# Designing an antibody against a RelE/ParE family toxin

The target is a bacterial type II toxin-antitoxin system toxin of the RelE/ParE family: MWRVVDHPDAAVEYRRLDAREAVAVDNAIAKLALLGPSLPYPHSSAVRSAEKLRELRPRGGRSITRALYRQFGEVFVVGAYGPEAQHDRKGFAKACRDAELRLNQIEE

The starting antibody Fv, numbered sequentially along each chain, is: VH: EVQLVQSGAEVKEPGSSVKVSCKASGGNFLDHLYSWVRQAPGQGLEWMGVILPMYGTTNYAQKFQGRVTITADESTTTVYMELSSLRSDDTALYYCARNGLKITRSGLLFFFLDPWGQGTLVTVSS VL: AIRMTQSPSSLSASVGDRVTITCRASQSIGDDLNWYQQKPGKAPKVLIYGASYLHSGVPSRFSGSGSGTDFTLTISRLQPEDFATYYCQQSKHKPGSFGGGTKVEIK

Folding the sequences together gives this model.
Amino acid sequence: MWRVVDHPDAAVEYRRLDAREAVAVDNAIAKLALLGPSLPYPHSSAVRSAEKLRELRPRGGRSITRALYRQFGEVFVVGAYGPEAQHDRKGFAKACRDAELRLNQIEE
Amino acid sequence: EVQLVQSGAEVKEPGSSVKVSCKASGGNFLDHLYSWVRQAPGQGLEWMGVILPMYGTTNYAQKFQGRVTITADESTTTVYMELSSLRSDDTALYYCARNGLKITRSGLLFFFLDPWGQGTLVTVSS
Amino acid sequence: AIRMTQSPSSLSASVGDRVTITCRASQSIGDDLNWYQQKPGKAPKVLIYGASYLHSGVPSRFSGSGSGTDFTLTISRLQPEDFATYYCQQSKHKPGSFGGGTKVEIK
Repeated sequence: MWRVVDHPDAAVEYRRLDAREAVAVDNAIAKLALLGPSLPYPHSSAVRSAEKLRELRPRGGRSITRALYRQFGEVFVVGAYGPEAQHDRKGFAKACRDAELRLNQIEE
Repeated sequence: EVQLVQSGAEVKEPGSSVKVSCKASGGNFLDHLYSWVRQAPGQGLEWMGVILPMYGTTNYAQKFQGRVTITADESTTTVYMELSSLRSDDTALYYCARNGLKITRSGLLFFFLDPWGQGTLVTVSS
Repeated sequence: AIRMTQSPSSLSASVGDRVTITCRASQSIGDDLNWYQQKPGKAPKVLIYGASYLHSGVPSRFSGSGSGTDFTLTISRLQPEDFATYYCQQSKHKPGSFGGGTKVEIK
């Protein structure tokens, strides 16, 4: 089982999710914890504009929420939660930038 | 290795302002948080505020809200702290420090201040 | 803001002694507690992060313990170079608040 943890600033964003979206995110995180790097599309995809960043897609992409994450050894760290791109293009771009910034802070 | 080098000591009159610089080298400047911490003579450490240079976003301790301004200059990799309306109890050694974030092998994340600048003495004369 | 209470405020000890410093948070901070050492005329240095993790290059005579609200820094065999003031800091909530410090004087 893979460990999945939130960056502290991402944890704040998680707590702002409504209950329905939080449940969808929890289920998506459970799939990532079970399958790790093998978690396939539509549940996870690479982020085109960001090296080493992946997009976790709750409900196979039907959720309006995304978690942006990166692998650190045997652990995945969620750097940000934000809206999916079709729902809010600027919000998604911001979430990706925030995730990269936060994840770049981490020293192994 | 990241190093933080601060500007020299200052002597200021009450009611004036001081701006202290902190030049970062050897690291990724834009991605890291930088805090300002002060220490009055014979006293403990007091956190003042933090900046994220990438966005210029700041968070200030309530005690300093309205008097402190923290800024960053990407081109010189320098963080600044300006404290206005100085009074004698603002006499202190002012430190900048980088907020480090460490991940353990078990996936725990911890923040701590590392490295610190050498400190800048600001003396507010009566 | 979370209040951090250190005790004692000062102590005197001999080389080779075991020294214990305590830190109490006004509410639970999990393991998000750091210890810093500050020598006269110098910037603080981090010794321990996450309550018990030794920062790189810190001698093994330093150790940290505790979780939640009550934390301890221990120096197992005090050395002359350990004369310093020690500060705890919580890092769970912004702003990261410091304890009042403990001055360790070598007899």

All structures and changes in binding described here are predicted, not measured.

## CDR-H1 and positions away from the target

The first round changes heavy-chain Asn28 to Arg, at a CDR-H1 position with no steady target contact. Is this variant predicted to bind less well than the starting design? No, better binding is predicted, and it becomes the running best. Arg28 hydrogen-bonds to the backbone of the target's helical Asn104, probably because its long side chain spans a gap that asparagine cannot.

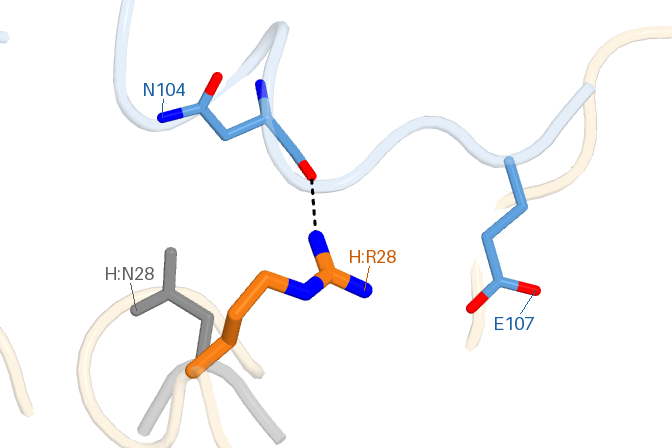
Heavy-chain Asn28 to Arg near target Asn104 and Glu107, with the old side chain gray, the new one orange and target residues blue. Throughout, dashed lines are the polar contacts of just the one model drawn; the text goes by what most predictions agree on, which may be fewer bonds.

Heavy-chain Leu108 in CDR-H3 and light-chain His55 in CDR-L2 both lack a lasting hold on the target. Does mutating Leu108 to Ser and His55 to Phe together improve predicted binding, or is it a liability? It improves predicted binding, and both mutations join Arg28 in the running best. Neither new residue engages the target, but heavy-chain Lys102 trades packing against target Glu107 for a salt bridge with it. The benefit may therefore be indirect, and neither mutation can be credited alone.

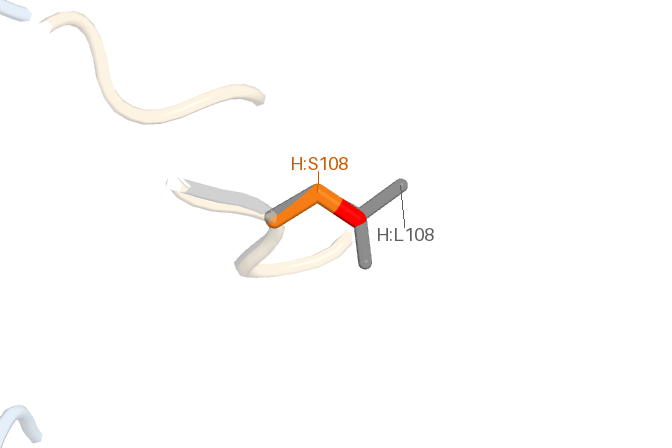
Heavy-chain Leu108 to Ser, with no target residue near enough to draw.

## The heavy-chain loops and the target's tail

Heavy-chain Ile103 in CDR-H3 rests against target Phe72, Val75, Ile106 and Glu108, and forms a backbone-to-backbone hydrogen bond with Glu107. Does Ile103 to Leu damage the interface? No, binding is predicted to hold, and the running best keeps Ile103. Leucine retains the hydrophobic partners and adds Val77, which may offset losing the Glu108 contact and the backbone bond.

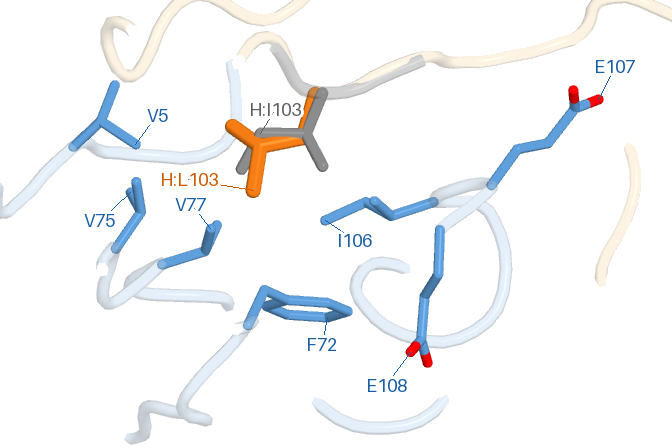
Heavy-chain Ile103 to Leu among target Phe72, Val75, Val77 and Ile106 to Glu108.

Heavy-chain His32 in CDR-H1 makes no consistent contact with the target. How does His32 to Pro alter the interaction? It leaves the predicted interaction essentially unaltered and is not adopted. Proline makes no steady contact either, and the loop apparently tolerates its rigid ring.

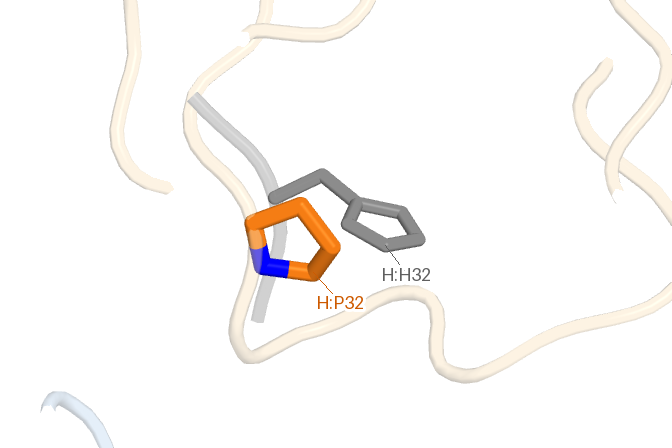
Heavy-chain His32 to Pro, with no target residue within drawing range.

Heavy-chain Leu101 in CDR-H3 lies against target Gln105 and Ile106, and its backbone pairs with that of Glu107. Is the Leu101 to Gln variant expected to bind less well than the running best? Yes, much weaker binding is predicted, so leucine stays. Glutamine preserves these contacts and even adds a hydrogen bond to Gln105, so the contacts alone do not explain the drop. Plausibly, stripping water from a polar amide beside Ile106 costs more than the new bond repays.

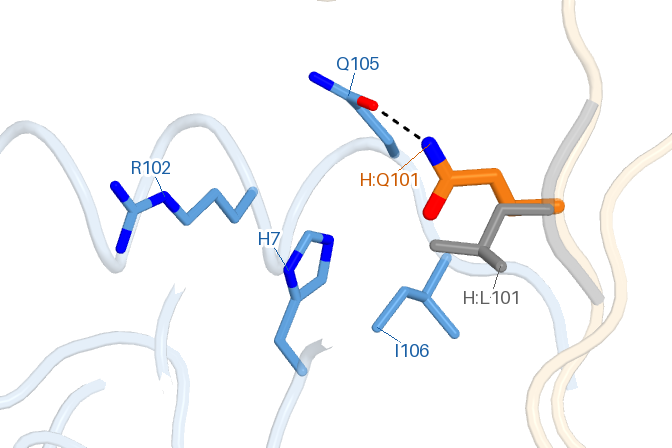
Heavy-chain Leu101 to Gln beside target Gln105 and Ile106.

Heavy-chain Leu109, further along CDR-H3, also leans on target Ile106. Is Leu109 to Arg a help or a liability? It is predicted to be a severe liability and is dropped. The variant cannot be placed reliably on the target, so its contacts are unknown. A long, charged side chain probably suits this nonpolar spot poorly.

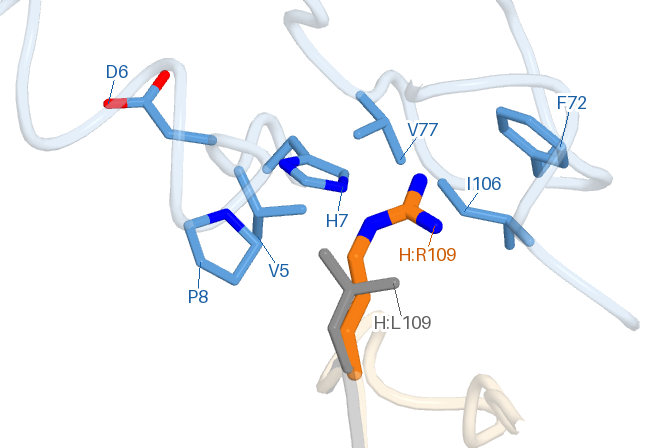
Heavy-chain Leu109 to Arg, laid onto the earlier design's pose, near target Pro8, Phe72, Val77 and Ile106.

## Along the target's helix and strands

Heavy-chain Tyr55 in CDR-H2 hydrogen-bonds to target Asp98 and sits against target Leu101, both on a helix. Does Tyr55 to Asn harm the interface? Yes, binding is expected to suffer, and tyrosine is retained. Asparagine loses the Asp98 bond and only grazes Leu101, although heavy-chain Leu33 gains contact with target Gln105. Tyrosine seems to suit the site by offering both a nonpolar ring and a far-reaching hydroxyl.

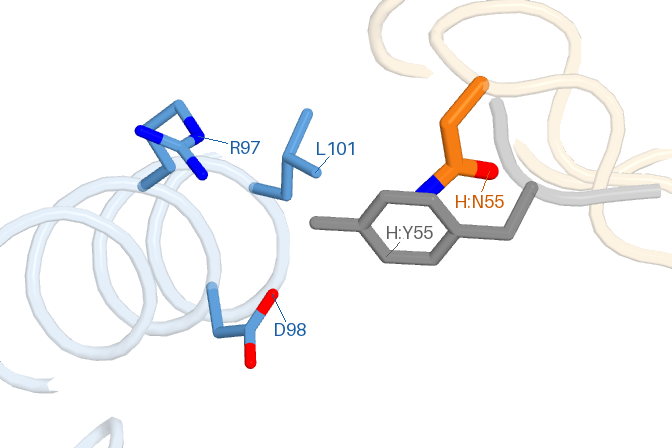
Heavy-chain Tyr55 to Asn facing target Arg97, Asp98 and Leu101.

Heavy-chain Gly107 in CDR-H3 just brushes the target's strand residues Arg3, Val5 and Val75. What does Gly107 to Val do to the interaction? The predicted interaction is greatly diminished, and glycine stays. No dependable binding arrangement emerges for the variant. Valine may be too bulky this close to the strands, or the loop may need a backbone shape that glycine adopts more easily.

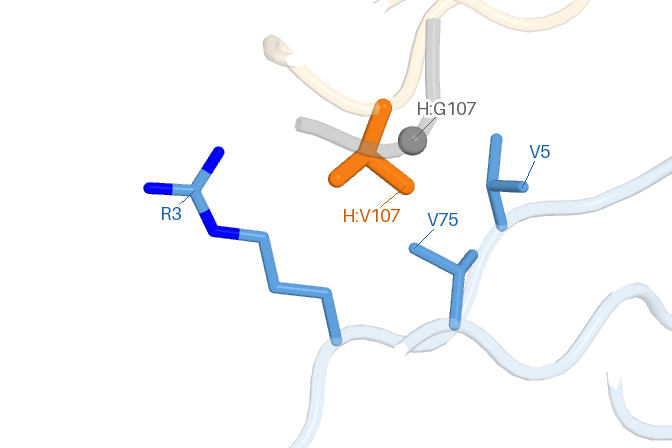
Heavy-chain Gly107 to Val near target Arg3, Val5 and Val75.

## CDR-L2 and the span of CDR-H3

Light-chain Tyr53 in CDR-L2 has no regular partner on the target. Is the Tyr53 to Asn variant predicted to bind less well than the running best? No, comparable binding is expected, and the running best is unchanged. Asparagine also stays clear of the target, so losing the ring presumably costs the interface little.

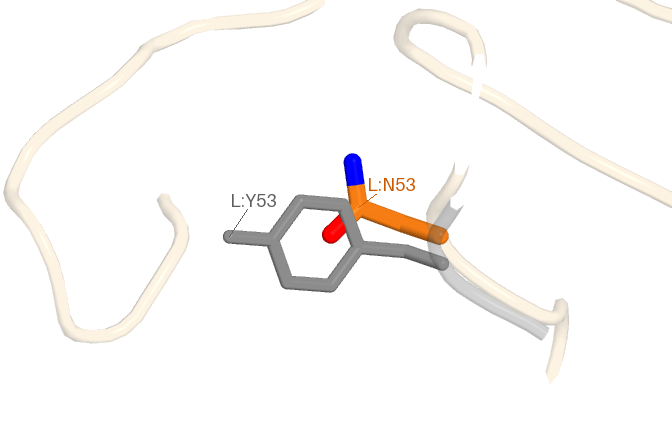
Light-chain Tyr53 to Asn, with no target residue close enough to show.

Heavy-chain Ser106 in CDR-H3 uses its backbone to hydrogen-bond with target Arg3. Does Ser106 to Thr improve modelled binding, or hinder it? Neither; it is predicted to be neutral, and serine remains. Threonine makes the same backbone bond, and its extra methyl group finds no new partner.

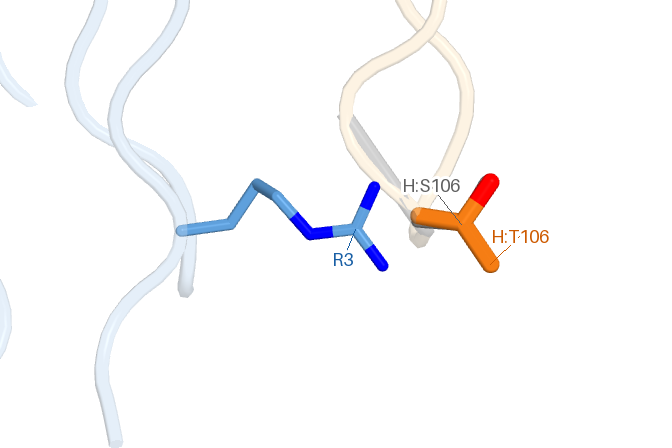
Heavy-chain Ser106 to Thr next to target Arg3.

In heavy-chain CDR-H3, Asn99 makes no steady target contact and Phe111 lightly touches target Pro8. Does combining Asn99 to His with Phe111 to Trp damage the interface? Yes, predicted binding suffers, and neither mutation is kept. Neither new residue holds the target, and the touch on Pro8 disappears, though heavy-chain Lys102 regains packing against target Glu107. The larger side chains might distort the loop, but their effects cannot be separated.

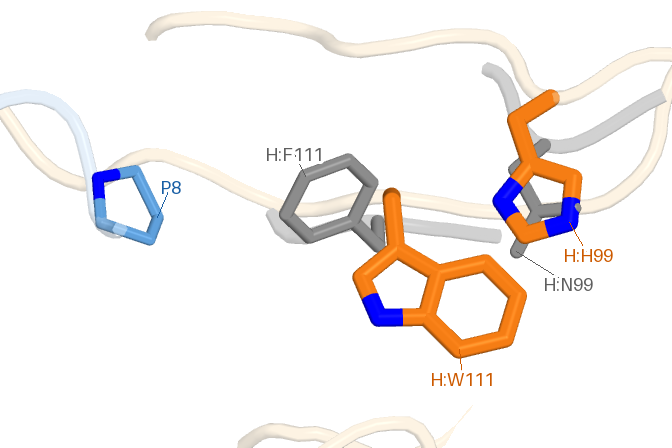
Heavy-chain Phe111 to Trp and Asn99 to His, with target Pro8.

Another round returns to heavy-chain Ser106 and its backbone bond to target Arg3. How does Ser106 to His affect the interaction? The modelled interaction is about the same, so serine again stays. The bond survives with a ring in place of the hydroxyl, suggesting that there is room around this side chain.

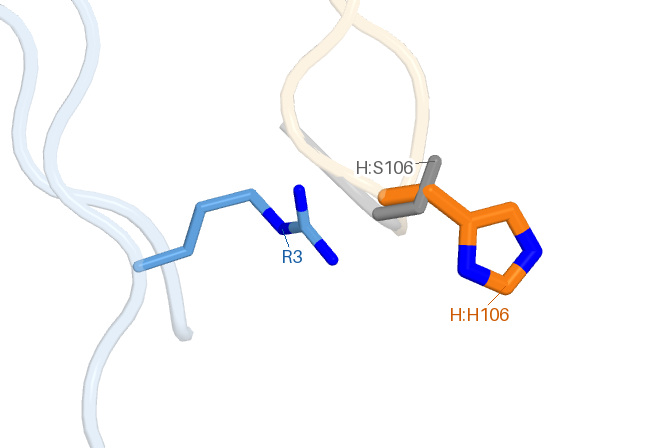
Heavy-chain Ser106 to His alongside target Arg3.

## The faces around target Leu101, Pro8 and Arg3

Heavy-chain Leu52 in CDR-H2 nestles against target Leu101. Is the Leu52 to Phe variant expected to bind less well than the running best? Yes, far weaker binding is predicted, and the mutation is discarded. Phenylalanine only skims target Leu101 and Gln105. Both side chains are hydrophobic, so shape is the likely cause: a broad, rigid ring may not settle where leucine fits.

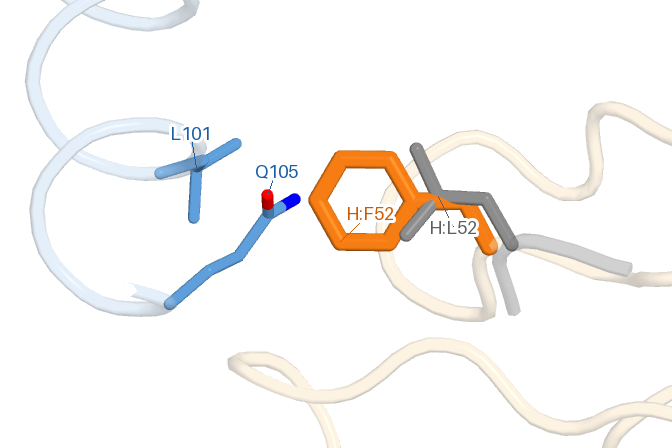
Heavy-chain Leu52 to Phe facing target Leu101 and Gln105.

Heavy-chain Leu109 contacts target Ile106, while heavy-chain Phe111 grazes target Pro8. Is Leu109 to Ile together with Phe111 to Tyr an improvement or a liability? The pair is a predicted liability and is left behind. Ile109 leaves Ile106 for target Pro8 and Val77, and Tyr111 presses more fully against Pro8. These gains may fail to replace the hold on Ile106, though neither mutation is tested alone.

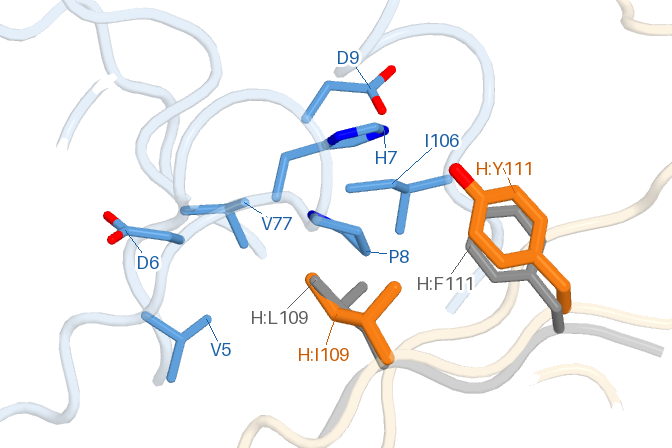
Heavy-chain Leu109 to Ile and Phe111 to Tyr near target Pro8, Val77 and Ile106.

Heavy-chain Ser106 carries a hydroxyl and bonds to target Arg3 through its backbone. Does Ser106 to Ala hurt the interface? No, binding is expected to hold, and the running best stands. Alanine keeps the bond, as threonine and histidine do, which suggests that the main chain does the work here.

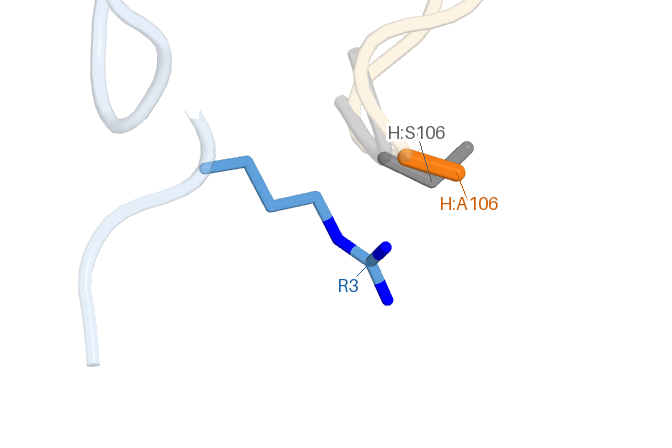
Heavy-chain Ser106 to Ala beside target Arg3.

## CDR-H1 and the tip of CDR-H3

Heavy-chain Arg28 hydrogen-bonds to the backbone of target Asn104, and heavy-chain Thr104 makes glancing contact with target Val75. How do Arg28 to Tyr and Thr104 to Ile together alter the interaction? The predicted interaction is sharply diminished, so both are rejected. Neither replacement keeps a steady target contact. Losing the arginine's bond probably contributes, given the first round, but Ile104 may share the blame.

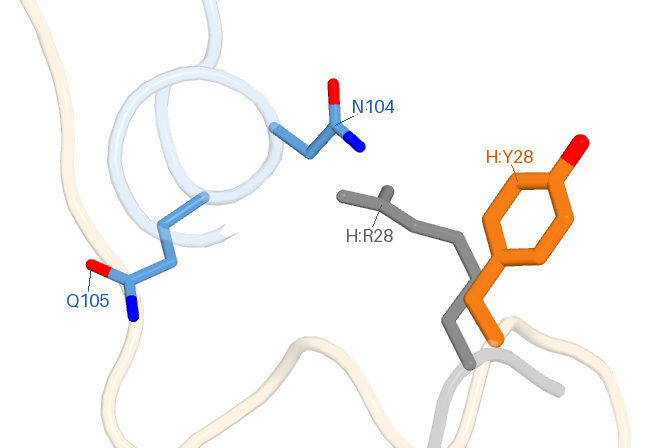
Heavy-chain Arg28 to Tyr near target Asn104 and Gln105.

Heavy-chain Leu30 in CDR-H1 only just reaches target Leu101. Is the Leu30 to Phe variant predicted to bind less well than the running best? Yes, weaker binding is predicted, and leucine is kept. Phenylalanine makes the same faint contact, so the contacts offer no explanation.

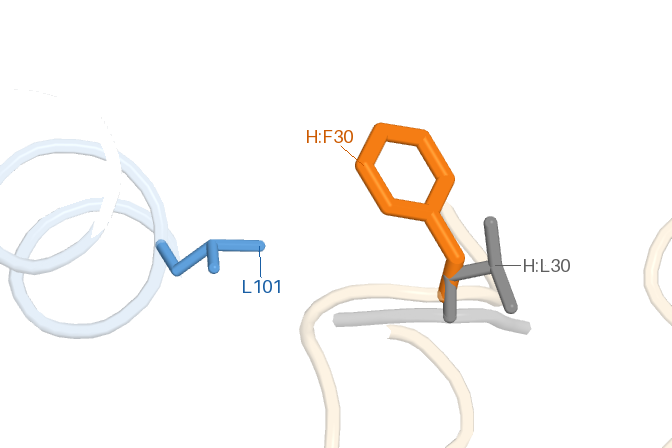
Heavy-chain Leu30 to Phe near target Leu101.

## What the target wants

The overall best design comes from the second round and carries heavy-chain Asn28 to Arg, heavy-chain Leu108 to Ser and light-chain His55 to Phe. It is predicted to bind far better than the start, through a confidently modelled interface.

Its sequence is: VH: EVQLVQSGAEVKEPGSSVKVSCKASGGRFLDHLYSWVRQAPGQGLEWMGVILPMYGTTNYAQKFQGRVTITADESTTTVYMELSSLRSDDTALYYCARNGLKITRSGSLFFFLDPWGQGTLVTVSS VL: AIRMTQSPSSLSASVGDRVTITCRASQSIGDDLNWYQQKPGKAPKVLIYGASYLFSGVPSRFSGSGSGTDFTLTISRLQPEDFATYYCQQSKHKPGSFGGGTKVEIK

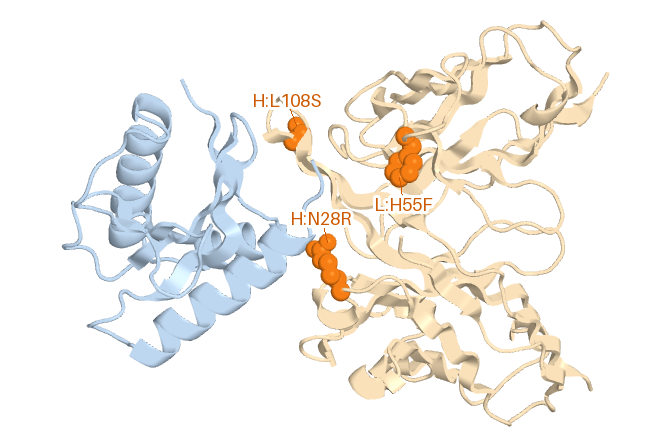
The whole final complex, with the target pale blue, the binder pale orange and side chains that differ from the start as orange spheres.

The predictions favor a heavy-chain grip on the target's C-terminal helix and tail and the neighboring strands. At the helix, heavy-chain Asp31, Leu52, Met54 and Tyr55 surround target Leu101. Position 52 prefers leucine, position 55 benefits from tyrosine's ring and its reach to target Asp98, and arginine at 28 reaches the backbone of target Asn104.

At the tail, they favor aliphatic side chains around target Ile106: leucine at heavy-chain 101 and 109, and isoleucine or leucine at 103, which also covers target Phe72 and Val75. Positively charged heavy-chain Arg98 and Lys102 pair with target Glu107, whose backbone bonds to heavy-chain 101 and 103. Heavy-chain 106 meets target Arg3 through its backbone and accepts varied side chains.

The predictions argue against polar or charged replacements such as glutamine at heavy-chain 101 and arginine at 109, a short side chain such as asparagine at 55, phenylalanine at 30 or 52, and added bulk at Gly107.